Mutational analysis of a nanobody designed against an archaeal ChsH2 zinc ribbon protein

The target was an archaeal ChsH2 rubredoxin-like zinc ribbon domain-containing protein, possibly a single domain of it, with the sequence: MSIESFYEYPAGIALSIFLQGLREGKLIASRCGKCNTSHIPPRSYCAKCLNPINDFHEITGLGFVETFTCSHISLDGSQAQPVTWVYVRFEGVEGGLLHRLDPSVAPEKALKVRPVYHGERIGSILDIKWFTKAE

The starting binder was a nanobody (VHH) of 119 residues: QWQLVESGGGLVQAGGSLRLSCTASGFTSSIFGTGWYRQTAGNEREWVAFIFSGGSTVYADSVKGRFTISRDNAKNTVYLQMNSLKPEDTAVYYCAAMELGRRRSHYYWGQGTPVTVSS

Here is the predicted structure of the unmutated complex.
């Protein structure tokens, strides 16, 4: 199962906003206007309030590693090295992002991280190359 | 000082077509995208279509295949081509520009242009 499969779901305005954010090198979360809960990836409806969500914001702070695992994955059949996967959360934001960690960085819980983007971006979670250690 | 002006609404028979226009002026900050929303009496505004600054488009399921959103950057105008219109498409159509902020998004709304589709 590829990382794209984790992020594959029907297109809607919230998902489209998230993907457009990735094209621009930005992480975008939704904010429920009723309970003020932010979530990434952004949602069209608040699960708590059942309220439609029309408010969005850029995440500008660092992420942190909540958990990690090491596995082999086959993206196109060419992957030869194990890959460290991290679940990255952001302060004050529900949810998180699953992505690979920079192979030069040792994983640990609470590690502060930032995304590294490819220069050419198409509006996909793969526009992020990996998360790396923030300095 | 900013302005969004919709035009192109009117009365049309079912199966017909209309093209809505939204001309923007006076915006000093970058706009993340521009879209069309519609509203019937007693209901909340419903998203219809959106075009992002990068040119990609997204549509509500109820209009896919019938409506096309496009942009002419030279005229600072966003269009909604509405084909195969149905009576349930009857609404006031609003143009909205979305500015994405670090703390929240901001929507700038036009005054609306009414569309009536008769059977």
């Amino acid at each position: 199962m590829s990382i794209e499969s984790f992020y594959e779901y029907p297109a809607g305005i919230a998902l489209s906003i998230f993907l457009q954010g990735l094209r621009e090198g930005k992480l975008i979360a939704s904010r429920c206007g009723k309970c003020n809960t932010s979530h990434i990836p952004p949602r069209s409806y608040c699960a708590k309030c059942l309220n439609p969500i029309n408010d969005f914001h850029e995440i500008t702070g660092l992420g942190f590693v909540e958990t990690f695992t090491c596995s082999h994955i086959s993206l196109d059949g060419s992957q030869a090295q194990p890959v460290t996967w991290v679940y990255v959360r952001f302060e004050g934001v529900e949810g998180g992002l699953l992505h690979r960690l920079d192979p030069s960085v040792a994983p640990e819980k609470a590690l502060k991280v930032r995304p590294v983007y490819h220069g050419e971006r198409i509006g996909s979670i793969l526009d992020i190359k990996w998360f790396t250690k923030a300095e | 000082q900013w302005q969004l002006v919709e035009s192109g609404g009117g009365l049309v028979q079912a199966g017909g077509s209309l093209r809505l226009s939204c001309t923007a002026s006076g915006f000093t900050s970058s706009i993340f995208g521009t879209g069309w929303y519609r509203q019937t009496a007693g209901n909340e505004r419903e998203w219809v279509a959106f075009i992002f600054s990068g040119g990609s488009t997204v549509y509500a399921d109820s209009v896919k295949g019938r409506f096309t959103i496009s942009r002419d950057n030279a005229k600072n105008t966003v269009y909604l081509q509405m084909n195969s219109l149905k009576p349930e498409d009857t609404a006031v159509y609003y143009c909205a520009a979305m500015e994405l902020g670090r703390r929240r998004s901001h929507y700038y709304w036009g005054q609306g242009t009414p569309v009536t589709v008769s059977s």

Residues were numbered sequentially along each chain, without an antibody numbering scheme. The site had a helical part and a strand part. Binder Phe32 in CDR1, Trp47 in the framework, and Phe50 and Phe52 in CDR2 covered a helical surface that included target Ile13, Ser16, Ile17, Gln20 and Glu24. CDR3 lay against target Ile28 and ran alongside the segment from Asn54 to Glu58, hydrogen bonding to its backbone.

All structures and binding outcomes were predicted by computer, and none was measured. A script chose the mutations, and each design was built on and compared with the best one so far, termed the baseline.

The first design carried p.Gly54Ser in CDR2, where the glycine had only grazed target Gln20. It was predicted to bind more tightly and became the baseline. The serine formed a hydrogen bond to Gln20 and rested against target Arg23, although binder Leu100 lost contact with target His57. A small hydroxyl side chain probably suited this polar patch because it could reach partners that glycine could not.

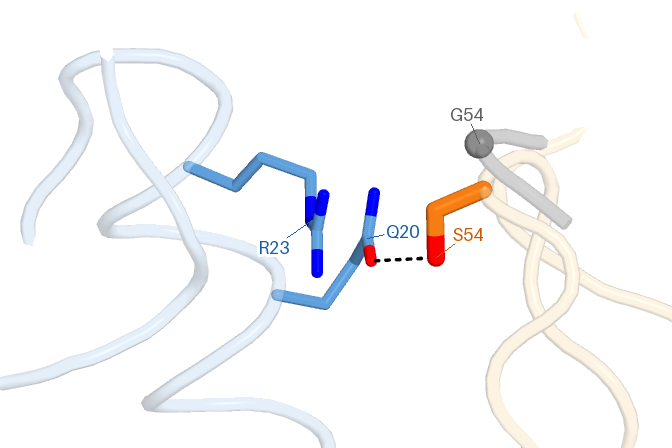
The p.Gly54Ser site with target Gln20 and Arg23, coloured as in all close-ups: old side chain gray, new side chain orange and target residues blue. Here and below, any dashes link polar atoms that lie close in one sampled model; the discussion ignores those that don't recur across predictions.

Two CDR3 mutations, p.Leu100Ile and p.Arg102Ser, came next. The leucine had packed against target Ile28 and Phe56, and the arginine against target Thr60. The predicted effect was positive, and both were carried forward. Ile100 kept the leucine's partners and regained target His57, Ser102 made only glancing contacts, and binder Tyr107 settled against target Asn54. The β-branched isoleucine may have fitted the strand surface better, but its contribution could not be separated from that of the serine.

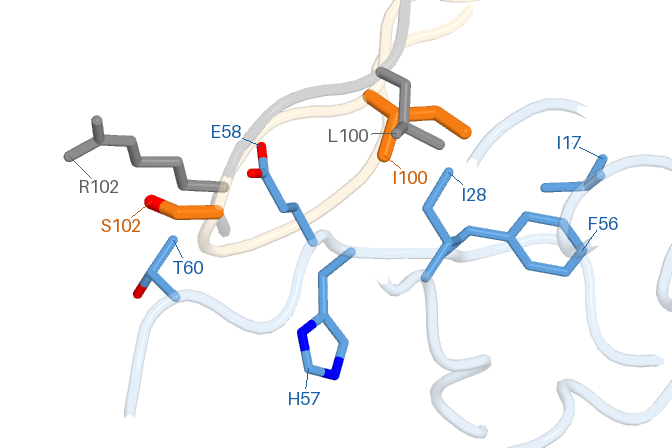
Mutations p.Leu100Ile and p.Arg102Ser with target Ile17, Ile28, Phe56, His57, Glu58 and Thr60.

The next design combined p.Phe32Lys in CDR1 with p.Met98Ile in CDR3. The phenylalanine had lain against target Ile17, Gln20, Gly21, Glu24 and Ile28, and the methionine against Ile17. Binding was predicted to be far weaker, and the baseline stood. The binder could not be placed reliably, so its new contacts were unknown. Putting a charge where a ring had covered nonpolar surface was a plausible cause, though the loss of methionine may also have mattered.

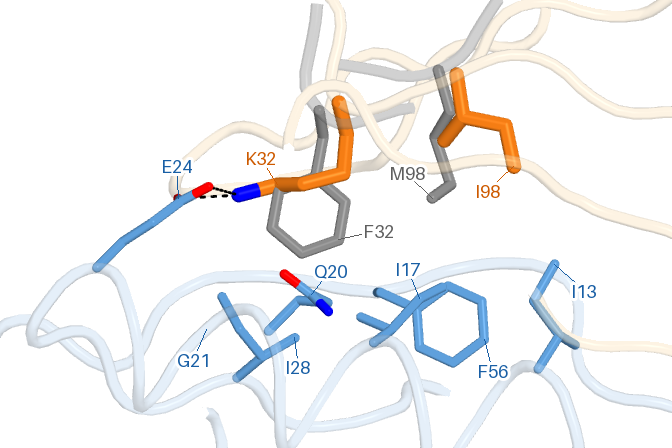
Mutations p.Phe32Lys and p.Met98Ile with target Ile13, Ile17, Gln20, Gly21, Glu24, Ile28 and Phe56.

Prolines entered CDR3 through p.Ser102Pro and p.His106Pro. The serine had brushed target His57, Glu58 and Thr60, while the histidine had no consistent partner. The pair was predicted to be severely damaging and was discarded. Contacts at the mutated positions were unchanged, but binder Ile100 lost target Phe56 and His57, and binder Ser53 lost a hydrogen bond to target Gln20. Proline restricts the backbone, so either mutation may have distorted the loop.

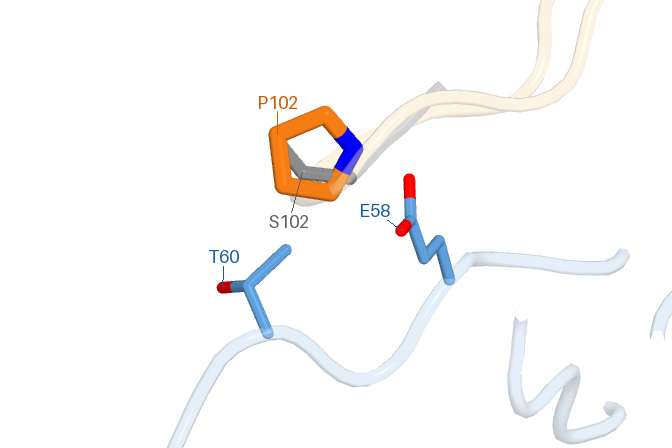
The p.Ser102Pro site beside target Glu58 and Thr60.

Another design paired p.Gly33Ala in CDR1 with p.Arg104Gly in CDR3. Gly33 had made no stable contact with the target, whereas Arg104 had formed a salt bridge with target Asp55. The combination was predicted to be advantageous and became the baseline. Ala33 gained no steady partner, Gly104 only skimmed target Arg31, Asp55, Phe56 and His57, and binder Ser105 stopped packing against Phe56. These contacts did not explain the gain. Glycine may have eased the loop's turn or removed repulsion from target Arg31, which lay near Arg104 in the starting design, or alanine may have steadied CDR1.

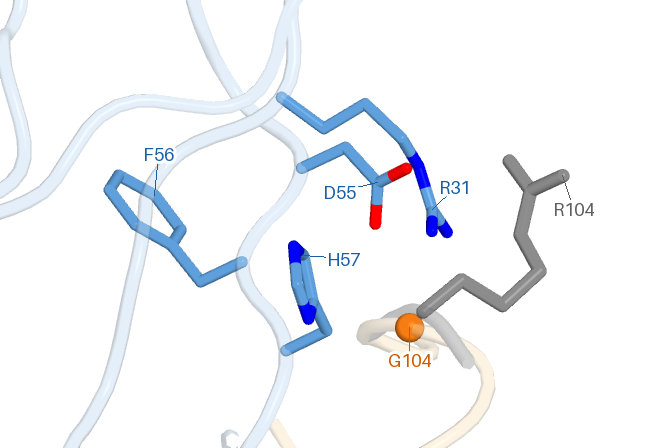
The p.Arg104Gly site with target Arg31, Asp55, Phe56 and His57.

The single mutation p.Ser105Leu replaced a CDR3 serine that had hydrogen bonded, through its side chain and backbone, to target Asn54, Asp55 and Phe56. The predicted effect was strongly negative, and serine was retained. Leucine made none of those bonds and lay only loosely near target Ile28, Phe56, His57 and Glu58. Binder Tyr107 and Ser53 also lost hydrogen bonds to target Asn54 and Gln20, respectively. A bulky side chain without a hydroxyl probably kept the loop from closing against the strand.

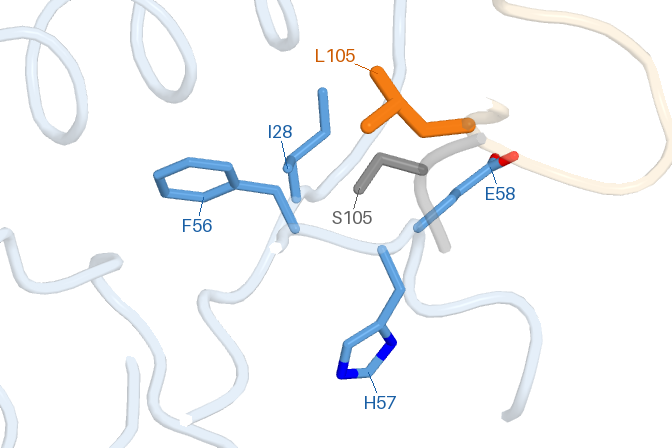
The p.Ser105Leu site with target Ile28, Phe56, His57 and Glu58, the old binder overlaid on the new pose.

Mutations p.Phe52Arg in CDR2 and p.Gly104Asn in CDR3 were then made together. The ring had covered target Ser16, Ile17 and Gln20, and the glycine had lightly touched the target's strands. This design was predicted to bind much more weakly and was set aside. No dependable arrangement of the complex emerged. Charged, flexible arginine was probably a poor substitute for a flat ring on the helix, although an effect of the asparagine could not be excluded.

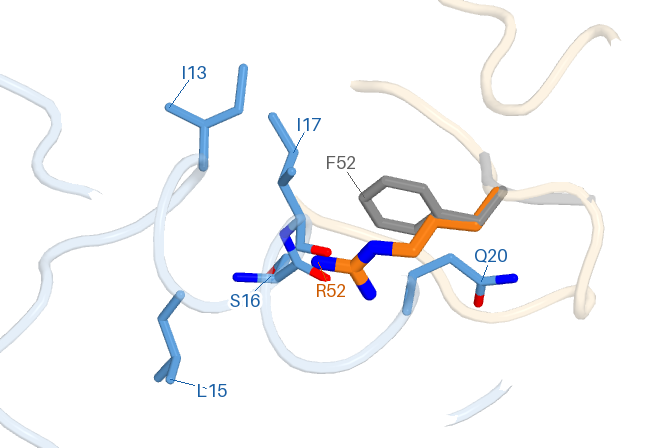
The p.Phe52Arg site with target Ile13, Leu15, Ser16, Ile17 and Gln20, the variant overlaid on the earlier design's pose.

In CDR3, p.Arg103Gln altered a residue whose backbone had hydrogen bonded to target Arg31. It was predicted to be tolerated, with essentially no change in binding, and the baseline was kept. Glutamine preserved the same bond. Because that contact used the main chain, the loss of the positive charge probably mattered little.

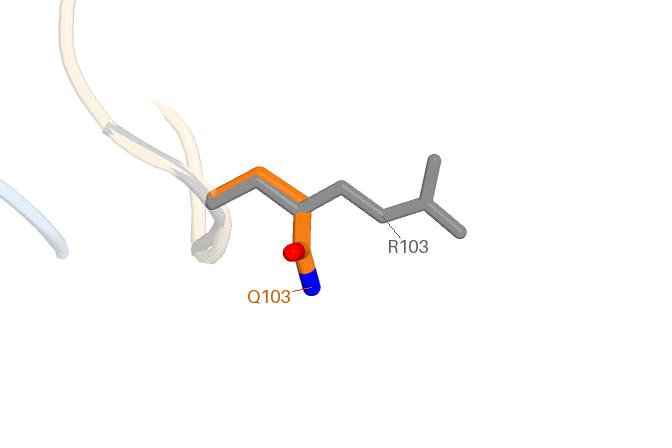
The p.Arg103Gln site, with no target residue near enough to be drawn.

The following design contained p.Ser102Glu and p.Ser105Gly. Ser102 had sat loosely by target His57, Glu58 and Thr60, while Ser105 had bonded to target Asn54, Asp55 and Phe56. Predicted binding fell sharply, and neither mutation was adopted. Glu102 packed against Thr60, but Gly105 kept only the main-chain bond to Phe56. Binder Tyr37, Trp47 and Tyr107 gained contacts, while Ser53, Ile100 and Arg103 lost some. Together with the leucine result, this suggested that position 105 needed its hydroxyl as well as small size, although glutamate near target Glu58 may have added a penalty.

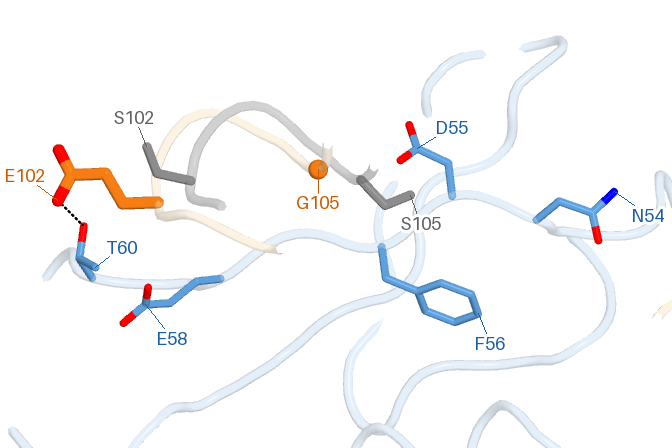
Mutations p.Ser105Gly and p.Ser102Glu with target Asn54, Asp55, Phe56, Glu58 and Thr60.

With p.Ile100Tyr, an aromatic ring replaced the CDR3 side chain that had rested on target Ile28, Phe56 and His57. The mutation was predicted to be highly damaging and was not kept. Tyrosine retained Ile28 and His57 and reached target Lys26 and Glu58, but it left Phe56. The binder shifted, and its Ser105 lost the bonds to target Asn54 and Asp55. The ring was probably too large to fit without displacing the loop.

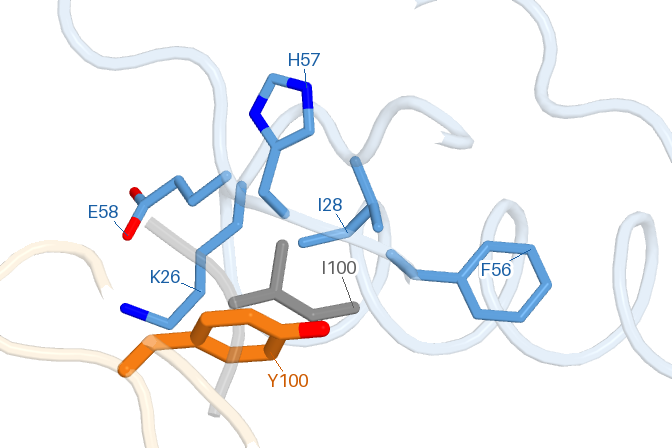
The p.Ile100Tyr site with target Lys26, Ile28, Phe56, His57 and Glu58, the old binder overlaid on the new pose.

In CDR2, p.Phe50Tyr added a hydroxyl to a ring that had contacted target Ile13. The predicted effect was neutral, and phenylalanine stayed in the baseline. Tyrosine also lay against Ile13, which suggested that the ring supplied the contact and that the hydroxyl was accommodated without benefit.

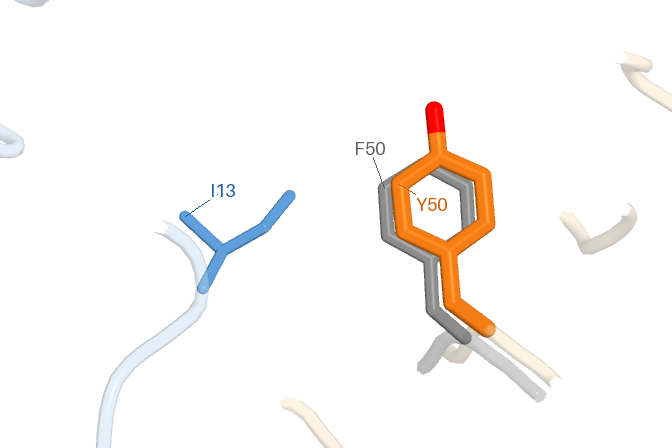
The p.Phe50Tyr site beside target Ile13.

A further design joined p.Phe52Tyr in CDR2 to p.Ser102Gly in CDR3. The phenylalanine had packed against target Ser16, Ile17 and Gln20, and the serine had been marginally in contact with target His57, Glu58 and Thr60. The design was predicted to bind far more weakly and was dropped. Its position on the target was too uncertain for contacts to be assigned. The helix may have left no room for a hydroxyl at position 52, or another glycine may have made CDR3 too mobile.

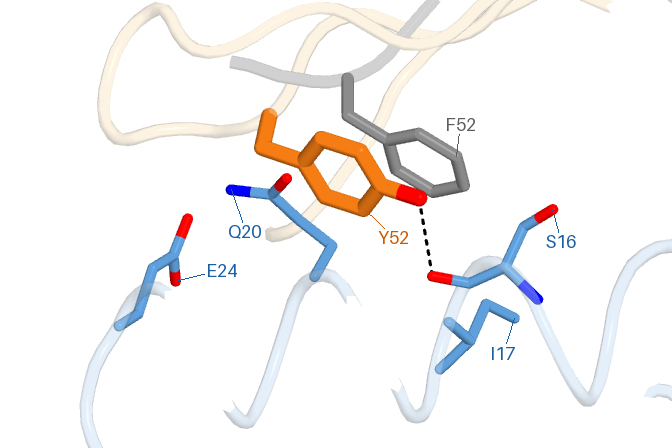
The p.Phe52Tyr site with target Ser16, Ile17, Gln20 and Glu24.

Adjacent CDR3 residues were changed by p.Ile100Phe and p.Gly101Lys. The isoleucine had contacted target Ile28, Phe56 and His57, and the glycine had paired its backbone with that of target Glu58. The predicted effect was large and negative, leaving the baseline in place. Phe100 kept those packing partners and added a backbone bond to target Lys26, but Lys101 made no lasting contact. The binder moved, gaining framework contacts while losing hydrogen bonds from its Arg103 and Ser105. Extra bulk at either position could have pulled the loop out of alignment with the strand.

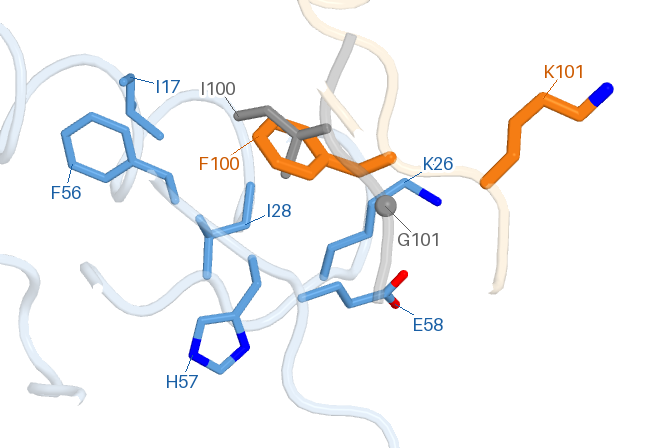
Mutations p.Ile100Phe and p.Gly101Lys with target Ile17, Lys26, Ile28, Phe56, His57 and Glu58.

Asparagines were introduced by p.Ile100Asn and p.Gly104Asn. Ile100 had covered target Ile28, Phe56 and His57, while Gly104 had just reached target Arg31 and the stretch from Asp55 to His57. The pair was predicted to be very damaging and was rejected. No trustworthy model of the complex was obtained. A polar amide probably matched the nonpolar patch under position 100 poorly, though the loop may also have depended on the flexibility of Gly104.

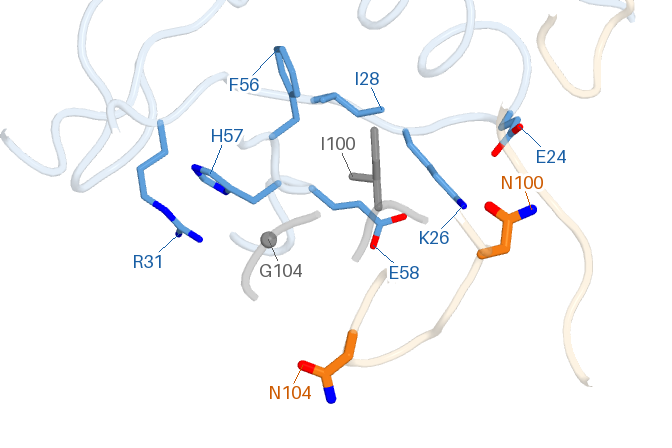
Mutations p.Ile100Asn and p.Gly104Asn with target Glu24, Lys26, Ile28, Arg31, Phe56, His57 and Glu58, the variant overlaid on the earlier design's pose.

Elsewhere in CDR3, p.Arg103Tyr was combined with p.Tyr107Phe. The arginine's backbone had bonded to target Arg31, and Tyr107 had both leaned on target Asn54 and hydrogen bonded to its backbone. The design was predicted to bind more weakly and was not carried forward. Tyr103 maintained the bond to Arg31, whereas Phe107 lost its hydrogen bond and scarcely met Asn54. Removal of the hydroxyl at position 107 was thus the likelier cause, although it was not tested alone.

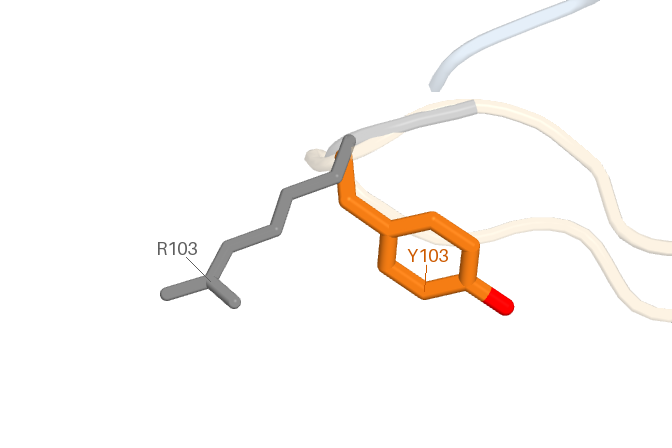
The p.Arg103Tyr site, with no target residue close enough to appear.

Mutations p.Phe32Val and p.Ser54Tyr both faced the helix. Phe32 had spanned target Ile17, Gln20, Gly21, Glu24 and Ile28, and Ser54 had bonded to Gln20 and contacted target Arg23. The predicted effect was negative, and the baseline was unchanged. Valine only grazed Gln20 and Glu24, while tyrosine packed against Gln20 and Arg23 without the hydrogen bond. Binder Ser53 lost its bond to Glu24, although binder Tyr37, Val58 and Ile100 gained contacts. Valine was probably too small to replace the ring, and the lost polar bonds may have added to the cost.

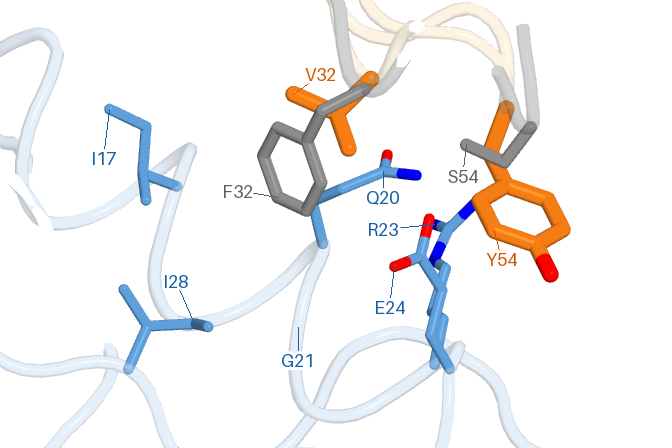
Mutations p.Phe32Val and p.Ser54Tyr with target Ile17, Gln20, Gly21, Arg23, Glu24 and Ile28.

The best design overall carried p.Gly33Ala, p.Gly54Ser, p.Leu100Ile, p.Arg102Ser and p.Arg104Gly. It was predicted to bind far more tightly than the starting nanobody, and its interface was modelled with confidence. Its sequence was: QWQLVESGGGLVQAGGSLRLSCTASGFTSSIFATGWYRQTAGNEREWVAFIFSSGSTVYADSVKGRFTISRDNAKNTVYLQMNSLKPEDTAVYYCAAMEIGSRGSHYYWGQGTPVTVSS

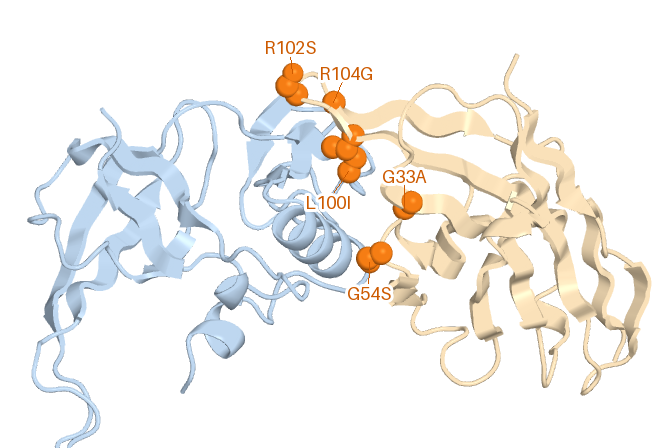
The whole final complex, with the target pale blue, the binder pale orange and the side chains that differ from the start as orange spheres.

On the target's helix, the predictions favoured aromatic packing bordered by small hydrogen-bonding residues. This meant phenylalanine at binder positions 32 and 52, either phenylalanine or tyrosine at 50, and serine at 54, beside the Ser53 that bonded to target Gln20 and Glu24. Every design that replaced Phe32 or Phe52 fared worse, although each carried a second mutation.

Along the strands, the predictions favoured a CDR3 held close to the target's backbone, with a medium-sized aliphatic residue such as isoleucine at 100, glycine at 101, serine at 105 and tyrosine at 107. Position 103 accepted glutamine, while Ala33, Ser102 and Gly104 were supported only as members of pairs. The clearest changes to avoid were tyrosine at 100 and leucine at 105. Paired mutations also argued against phenylalanine or asparagine at 100, lysine at 101, prolines within the loop, and removal of the hydroxyl at 105 or 107.